The starting design is a 74-residue minibinder that lays two helices against a largely helical surface of the bacterial DNA repair protein RadC. All structures and outcomes described here are computed, and none comes from an experiment.

Target sequence, possibly a single domain of RadC: MIRDGSVLAERQVITQSAQAATLCRSIIGQNDREELLALLLDAKHKVSAVHSVSVGSLTFSIVHPREAFKAAILSNAAALIIAHNHPSGDPTPSQEDRELTERLKQAGQLLGIPVLDHVVLGDGERYYSFADHGTL

Starting binder sequence: MTPEEKQKMKEFLEDLAIMFTDLIREGTKAQIRTFEKFLRLYEREFQKLPDKELREIGAKQVKKLYALARRRLQ

The two are predicted to dock like this:
Amino acid sequence: MIRDGSVLAERQVITQSAQAATLCRSIIGQNDREELLALLLDAKHKVSAVHSVSVGSLTFSIVHPREAFKAAILSNAAALIIAHNHPSGDPTPSQEDRELTERLKQAGQLLGIPVLDHVVLGDGERYYSFADHGTL
Amino acid sequence: MTPEEKQKMKEFLEDLAIMFTDLIREGTKAQIRTFEKFLRLYEREFQKLPDKELREIGAKQVKKLYALARRRLQ
């Protein structure tokens, strides 16, 4: 599922992890499957598009960062934020989440499209931000 | 750079090359032109890598990608 940021999210500038969490929760909604989103940001950190990366992702381990960066490259994004949900409701990152975050950090640095945060959504308003915890 | 770090970076560059090749093979001509503009940025970034062999791998990969993109844009 791909959403055009010009209609829903384009007006939003992201300066805090809570803003990213709230936006992504509104897009994913209630989902019993893991879904990974890429928020594509312009140079002022305004959301220009939201790309769903979750095709075929019954587990997070099969999601490849290729799809997130392909969307960012083709959209001329200046930066991106990654978010995904845990259907269990517990936003605590798994070891796989930590490894994905490191790969995303390295990819972003090499590609010149920094990953500003990776946000894990739990139930209610709970979330975990890798940037808030000093990892990004 | 340790040999282990270098090997992981080699694998990462190969993984990126696969992704870039897929972009060119599957993209529209407009998408491929956008990707060509991105390749200039990518060249700047991998030239910052400290290891000469890694920089040469990246440069060789980009040369092949430009050639592939030009064939698709004909």

On the binder's first helix, Phe12 rests against the target's Gln106, Ala107 and Leu110, while Leu16 and Phe20 together cover target Leu110 and Leu111. Farther along, binder Met19, Leu23 and Glu26 face the target helix bearing Arg66, Lys70, Ile73 and Leu74. The binder's second helix runs back across the site, from Gln31 and Thr34 on target Leu74 to Tyr42 and Glu45 on target Leu110.

Each variant makes one replacement in the binder and is compared with the parent, the best design up to that point. Only a replacement that improves on the parent is carried forward.

## Phe35 to Arg

Phe35, on the second helix, only grazes target Ile73. Replacing it with Arg is predicted to destabilize the complex. The arginine brushes target Ile73 and Leu74, and although the first helix gains some packing, binder Gln31 loses target Leu74 and binder Phe38 loses target Leu111. A charged group is probably a poor neighbour for this nonpolar patch.

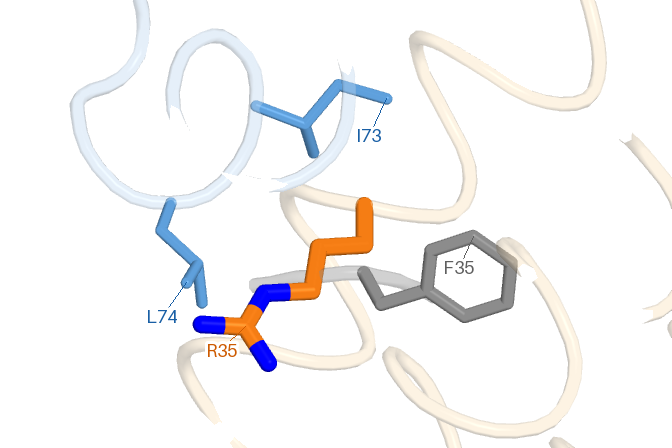
Phe35 to Arg, with the old side chain in gray, the new one in orange, and target Ile73 and Leu74 in blue. The close-ups each come from a single predicted structure, whose polar contacts are dashed; the text goes by what most predictions agree on, which may be fewer bonds.

## Gln31 to Trp

Trp takes the place of Gln31, which lies against target Leu74. The predicted destabilization is large. The variant cannot be placed reliably on the target, so its contacts offer no explanation, though the indole may be too bulky for this spot.

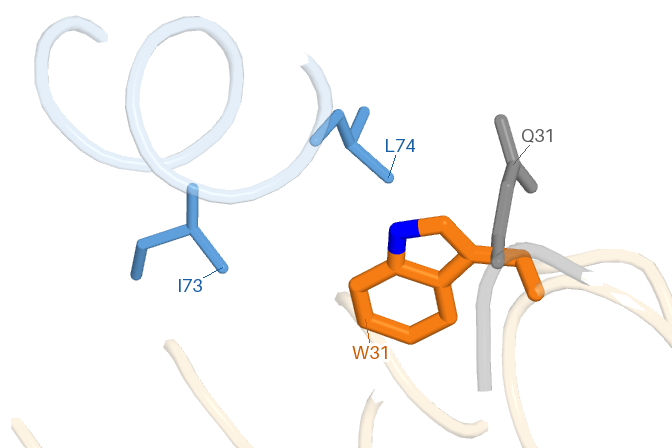
Gln31 to Trp, beside target Ile73 and Leu74.

## Gln31 to Glu

The same glutamine on target Leu74 becomes Glu. Predicted stability is essentially unchanged. The glutamate still packs against Leu74, while binder Phe12 loses target Gln106 and binder Glu26 loses its salt bridge to target Lys70. A side chain of glutamine's shape seems acceptable here, charged or not.

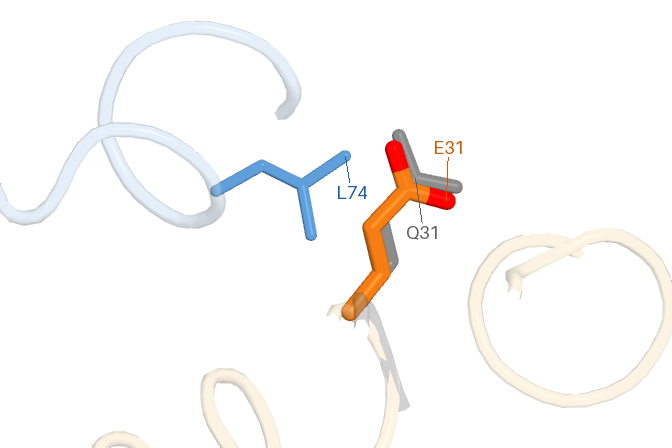
Gln31 to Glu, next to target Leu74.

## Glu26 to Phe

Glu26, on the first helix, forms a salt bridge with target Lys70. With Phe in its place, the complex is predicted to be less stable. The ring finds no lasting contact, and binder Tyr42 also slips off target Leu111. The likely cost is giving up a charge pair for a nonpolar group with nothing to cover.

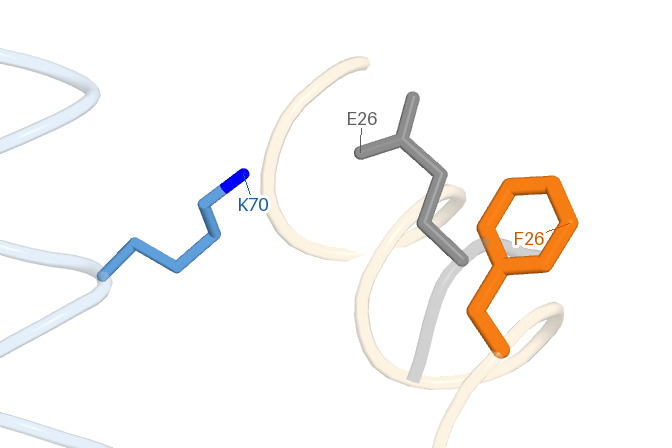
Glu26 to Phe, shown with target Lys70.

## Leu13 to Phe

Leu13, a first-helix residue just within reach of target Leu110, is changed to Phe. The replacement is predicted neither to stabilize nor to destabilize the complex. The ring makes fuller contact with Leu110, but several binder residues already cover that leucine, so another may add little.

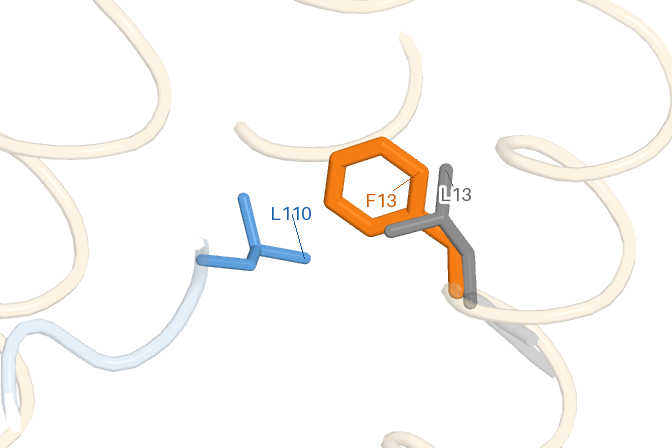
Leu13 to Phe, near target Leu110.

## Asp22 to Trp

This variant puts Trp at Asp22, which sits on the first helix in faint contact with target Arg66. The complex is predicted to be strongly destabilized, and no dependable binding arrangement emerges. Removing an acid near the target's basic residues could be responsible, as could the added bulk, and the two cannot be separated here.

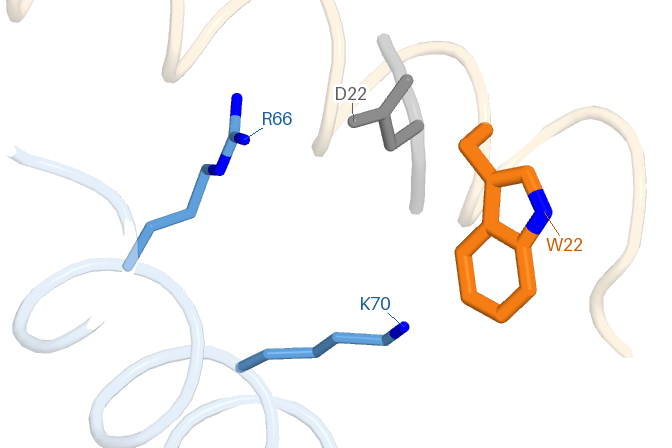
Asp22 to Trp, with target Arg66 and Lys70.

## Met19 to Gln

Met19 lies against target Arg66 and Lys70 and is replaced by Gln. A large loss of stability is predicted. The binder's position becomes uncertain, leaving only general chemistry as a guide. Arginine and lysine have long hydrocarbon stems, which a methionine can plausibly cover better than a polar amide of similar length.

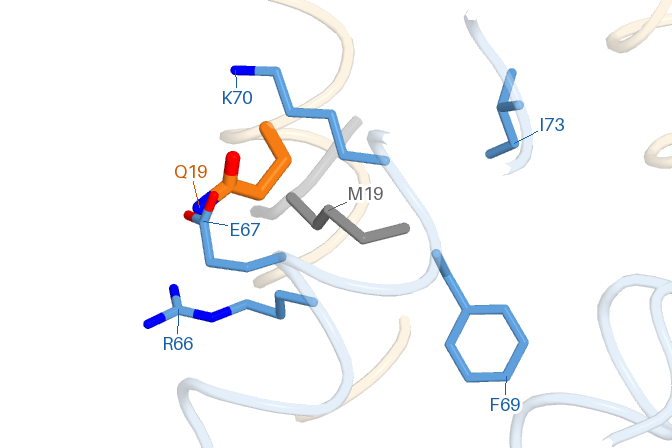
Met19 to Gln, among target Arg66, Glu67, Phe69, Lys70 and Ile73.

## Phe46 to Thr

Late in the second helix, Thr replaces Phe46, which makes only glancing contact with target Leu110. This is predicted to stabilize the complex, and the variant becomes the parent.

The threonine touches Leu110 just as lightly, and the differences lie elsewhere. Binder Phe12 reaches target Pro65, and binder Met19 adds target Ile73 and Leu111. In exchange, binder Leu16 leaves target Leu111, binder Gln31 leaves target Leu74, and the Glu26 salt bridge opens. Removing a large ring may let the helices settle differently on the target.

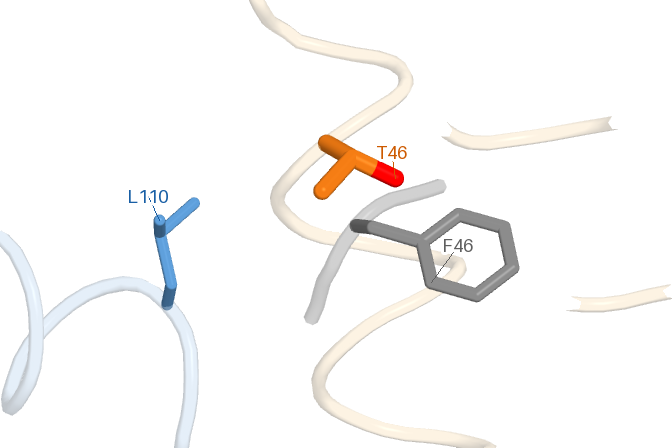
Phe46 to Thr, alongside target Leu110.

## Leu13 to Pro

In the parent carrying Thr46, Leu13 still skims target Leu110 and is now changed to Pro. The replacement is predicted to destabilize the complex severely. The proline makes no steady contact, although binder Asp15 and Leu16 gain some. Since the leucine's contact is slight, the probable cause lies in the backbone: proline lacks the amide hydrogen that a helix needs and tends to kink it.

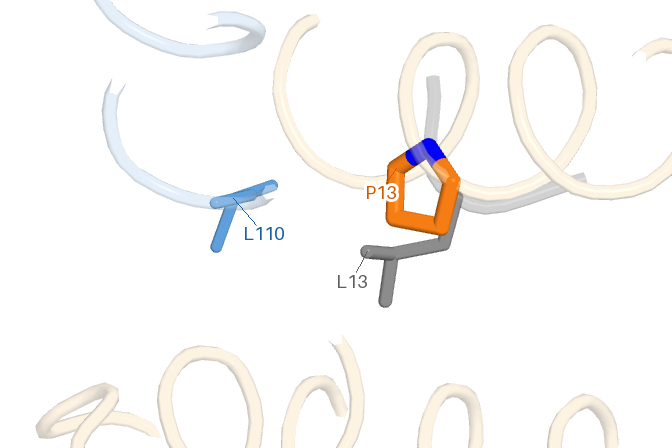
Leu13 to Pro, shown with target Leu110.

## Leu41 to Ile

Leu41, on the second helix, sits loosely by target Leu110, Leu111 and Gly112. Exchanging it for Ile is predicted to stabilize the complex, so Ile41 joins Thr46 in the parent.

The isoleucine packs against target Leu111, as binder Tyr42 now does too. The salt bridge from binder Glu26 to target Lys70 returns, while binder Phe12 loses target Pro65. Because leucine and isoleucine are isomers, the gain probably comes from shape, with a branch nearer the backbone fitting Leu111 more closely.

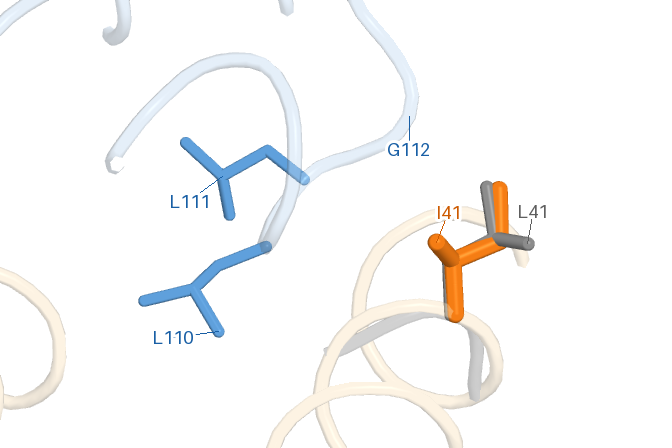
Leu41 to Ile, facing target Leu110, Leu111 and Gly112.

## Phe20 to Trp

Phe20, on the first helix, contacts target Ile73 and Leu111 in this parent. Trp at this position leaves predicted stability about where it was. The indole keeps both contacts, though binder Leu16 loses target Leu110. There appears to be room for a larger ring but no benefit from it.

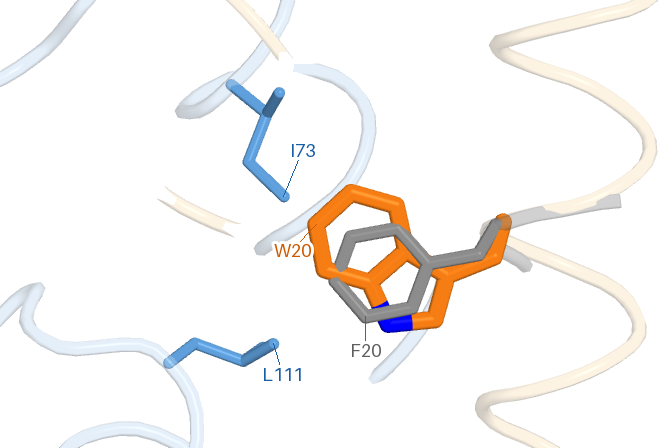
Phe20 to Trp, with target Ile73 and Leu111.

## Phe20 to Tyr

Tyr replaces the same phenylalanine on target Ile73 and Leu111. The prediction is a destabilized complex. The ring retains both partners, while target Leu111 gains binder Leu16 and loses binder Ile41. As the larger tryptophan is tolerated, size alone is an unlikely cause. More probably the hydroxyl is ill suited to these nonpolar surroundings.

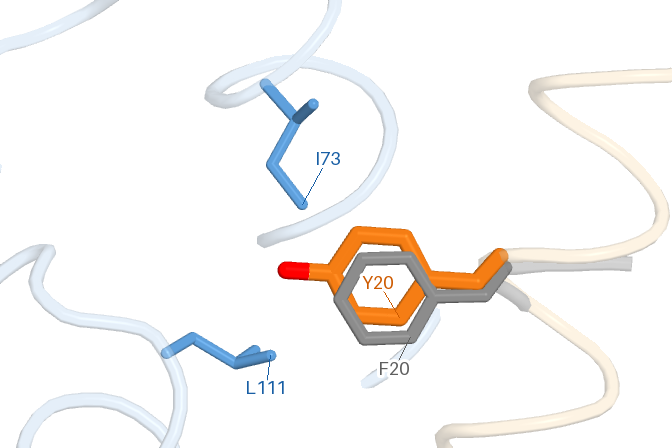
Phe20 to Tyr, beside target Ile73 and Leu111.

## Thr46 to Val

Thr46, at the fringe of target Leu110, becomes Val. No appreciable change in stability is predicted, and the contacts stay the same. Valine has threonine's shape with a methyl in place of the hydroxyl, which suggests that the advantage over phenylalanine comes from compactness and owes little to polarity.

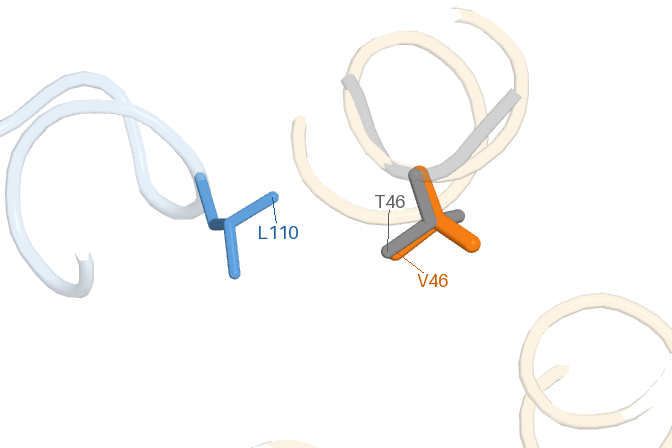
Thr46 to Val, near target Leu110.

## Tyr42 to Val

Tyr42 spans target Leu110 and Leu111 from the second helix. Shortening it to Val is predicted to destabilize the complex. The valine reaches only Leu111. Binder Leu16 shifts from target Leu110 to Leu111, and binder Phe12 and Met19 lose target Gln106 and Phe69, respectively. A short side chain apparently leaves Leu110 less well covered.

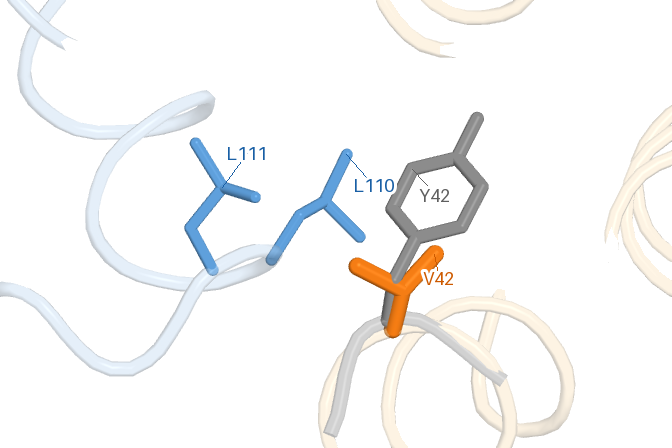
Tyr42 to Val, opposite target Leu110 and Leu111.

## Tyr42 to His

The tyrosine lying across target Leu110 and Leu111 is next exchanged for His. This variant and the parent are about equal in predicted stability. The histidine packs against Leu111 and hydrogen bonds to the backbone of Leu110, while binder Leu16 gains Leu111 and binder Ile41 loses it. Engaging both leucines, by packing or by a polar bond, may be what this position requires.

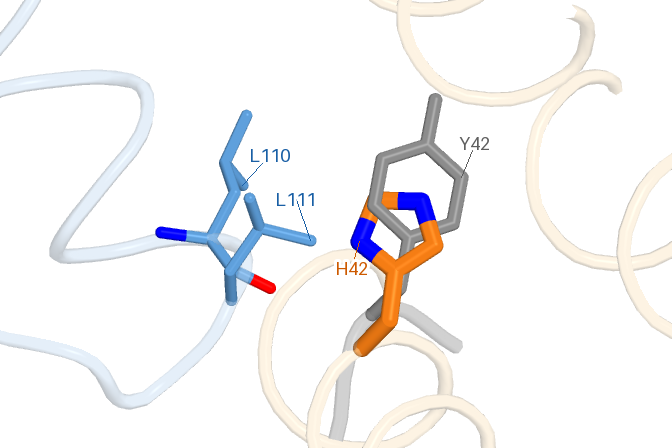
Tyr42 to His, with target Leu110 and Leu111.

## Glu45 to Asn

Asn replaces Glu45, a second-helix residue resting on target Leu110. The predicted effect is neutral. The asparagine keeps that packing and adds hydrogen bonds to the backbone of target Gln109 and Leu110, while binder Leu16 loses Leu110. The new bonds may do little more than replace those the same groups would make with water.

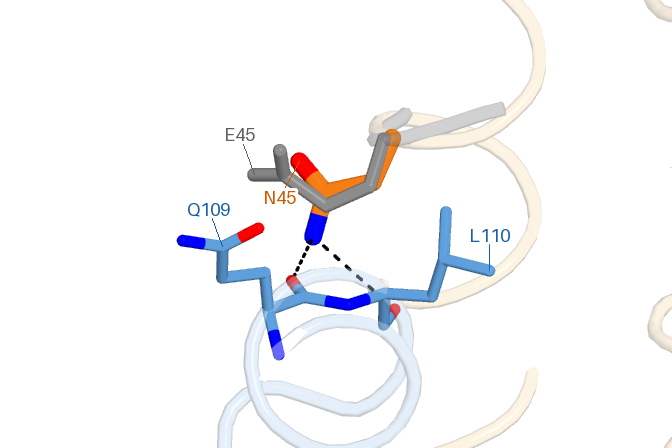
Glu45 to Asn, next to target Gln109 and Leu110.

## Phe12 to Leu

Phe12, which meets target Gln106, Ala107 and Leu110 from the first helix, is changed to Leu. The complex is predicted to be stabilized, and Leu12 is carried forward with Ile41 and Thr46.

The leucine keeps those partners and adds target Pro65. Nearby, binder Asp15 forms a hydrogen bond to the backbone of target Arg66, and binder Leu16 gains target Ala107 and Leu111, although binder Phe38 loses target Asn76. The smaller side chain probably lets this stretch of helix sit more snugly.

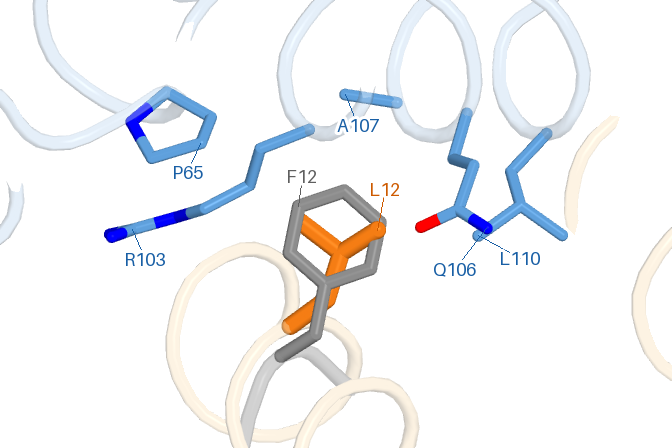
Phe12 to Leu, among target Pro65, Arg103, Gln106, Ala107 and Leu110.

## Phe38 to Ile

On the second helix, Phe38 touches target Ile73 and Ile113. Substituting Ile makes little difference to predicted stability. The isoleucine holds on to Ile73 and trades Ile113 for target Leu111, so one nonpolar contact seems to make up for another.

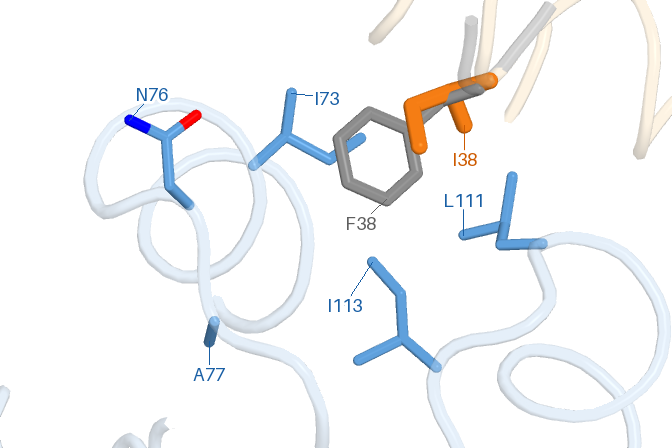
Phe38 to Ile, with target Ile73, Asn76, Ala77, Leu111 and Ile113.

## Leu16 to Met

Met is placed at Leu16, which in this parent covers target Ala107, Leu110 and Leu111. Predicted stability holds level. The methionine keeps Ala107 and Leu111, gives up Leu110, and extends to target Pro65 and Arg66. Its longer reach may be offset by the cost of ordering a more flexible chain.

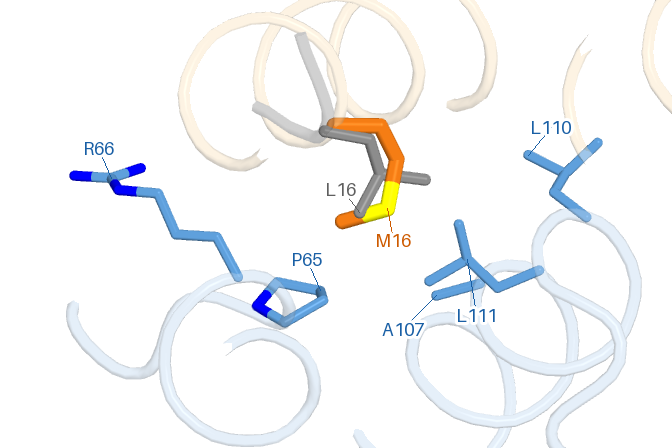
Leu16 to Met, amid target Pro65, Arg66, Ala107, Leu110 and Leu111.

## The resulting design

The best design of the series combines Phe12 to Leu, Leu41 to Ile and Phe46 to Thr. Together they are predicted to stabilize the complex greatly relative to the start, and the interface is modelled with confidence.

Final binder sequence: MTPEEKQKMKELLEDLAIMFTDLIREGTKAQIRTFEKFLRIYERETQKLPDKELREIGAKQVKKLYALARRRLQ

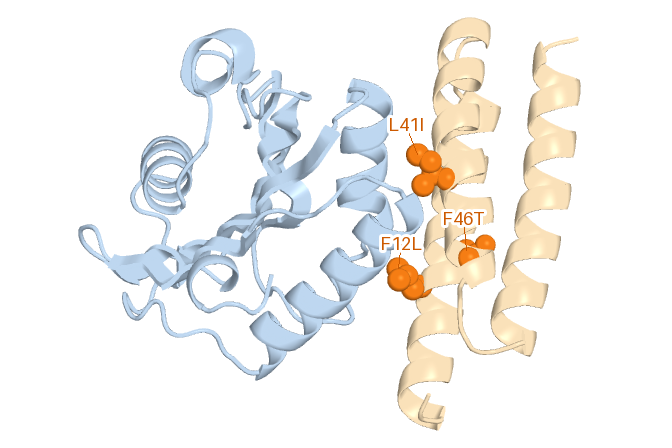
The whole final complex, with the target in pale blue, the binder in pale orange, and the side chains that differ from the start as orange spheres.

## What RadC asks of a binder

The predictions favor a closely fitted nonpolar face over target Ile73, Leu74, Ala107, Leu110 and Leu111. The binder's first helix supplies Leu12, Leu or Met at 16, Met19, Phe or Trp at 20, and Leu23. Its second supplies Phe35, Phe or Ile at 38, Ile41, and Tyr or His at 42. Fit appears to count for more than size, since Leu outranks Phe at 12, Ile outranks Leu at 41, and a compact Thr or Val suits the peripheral position 46.

Beside this face, the favored design pairs acids with the target's bases: binder Asp15 with Arg66 and binder Glu26 with Lys70. It also retains Asp22. Extra contact at binder positions 13 and 45 brings no predicted gain.

The predictions disfavor putting Gln at 19, Tyr at 20 or Arg at 35, each of which adds polarity to the binder's nonpolar face. They also argue against Trp at 22 or 31, Phe in place of the acid at 26, a side chain as short as Val at 42, and proline within the first helix.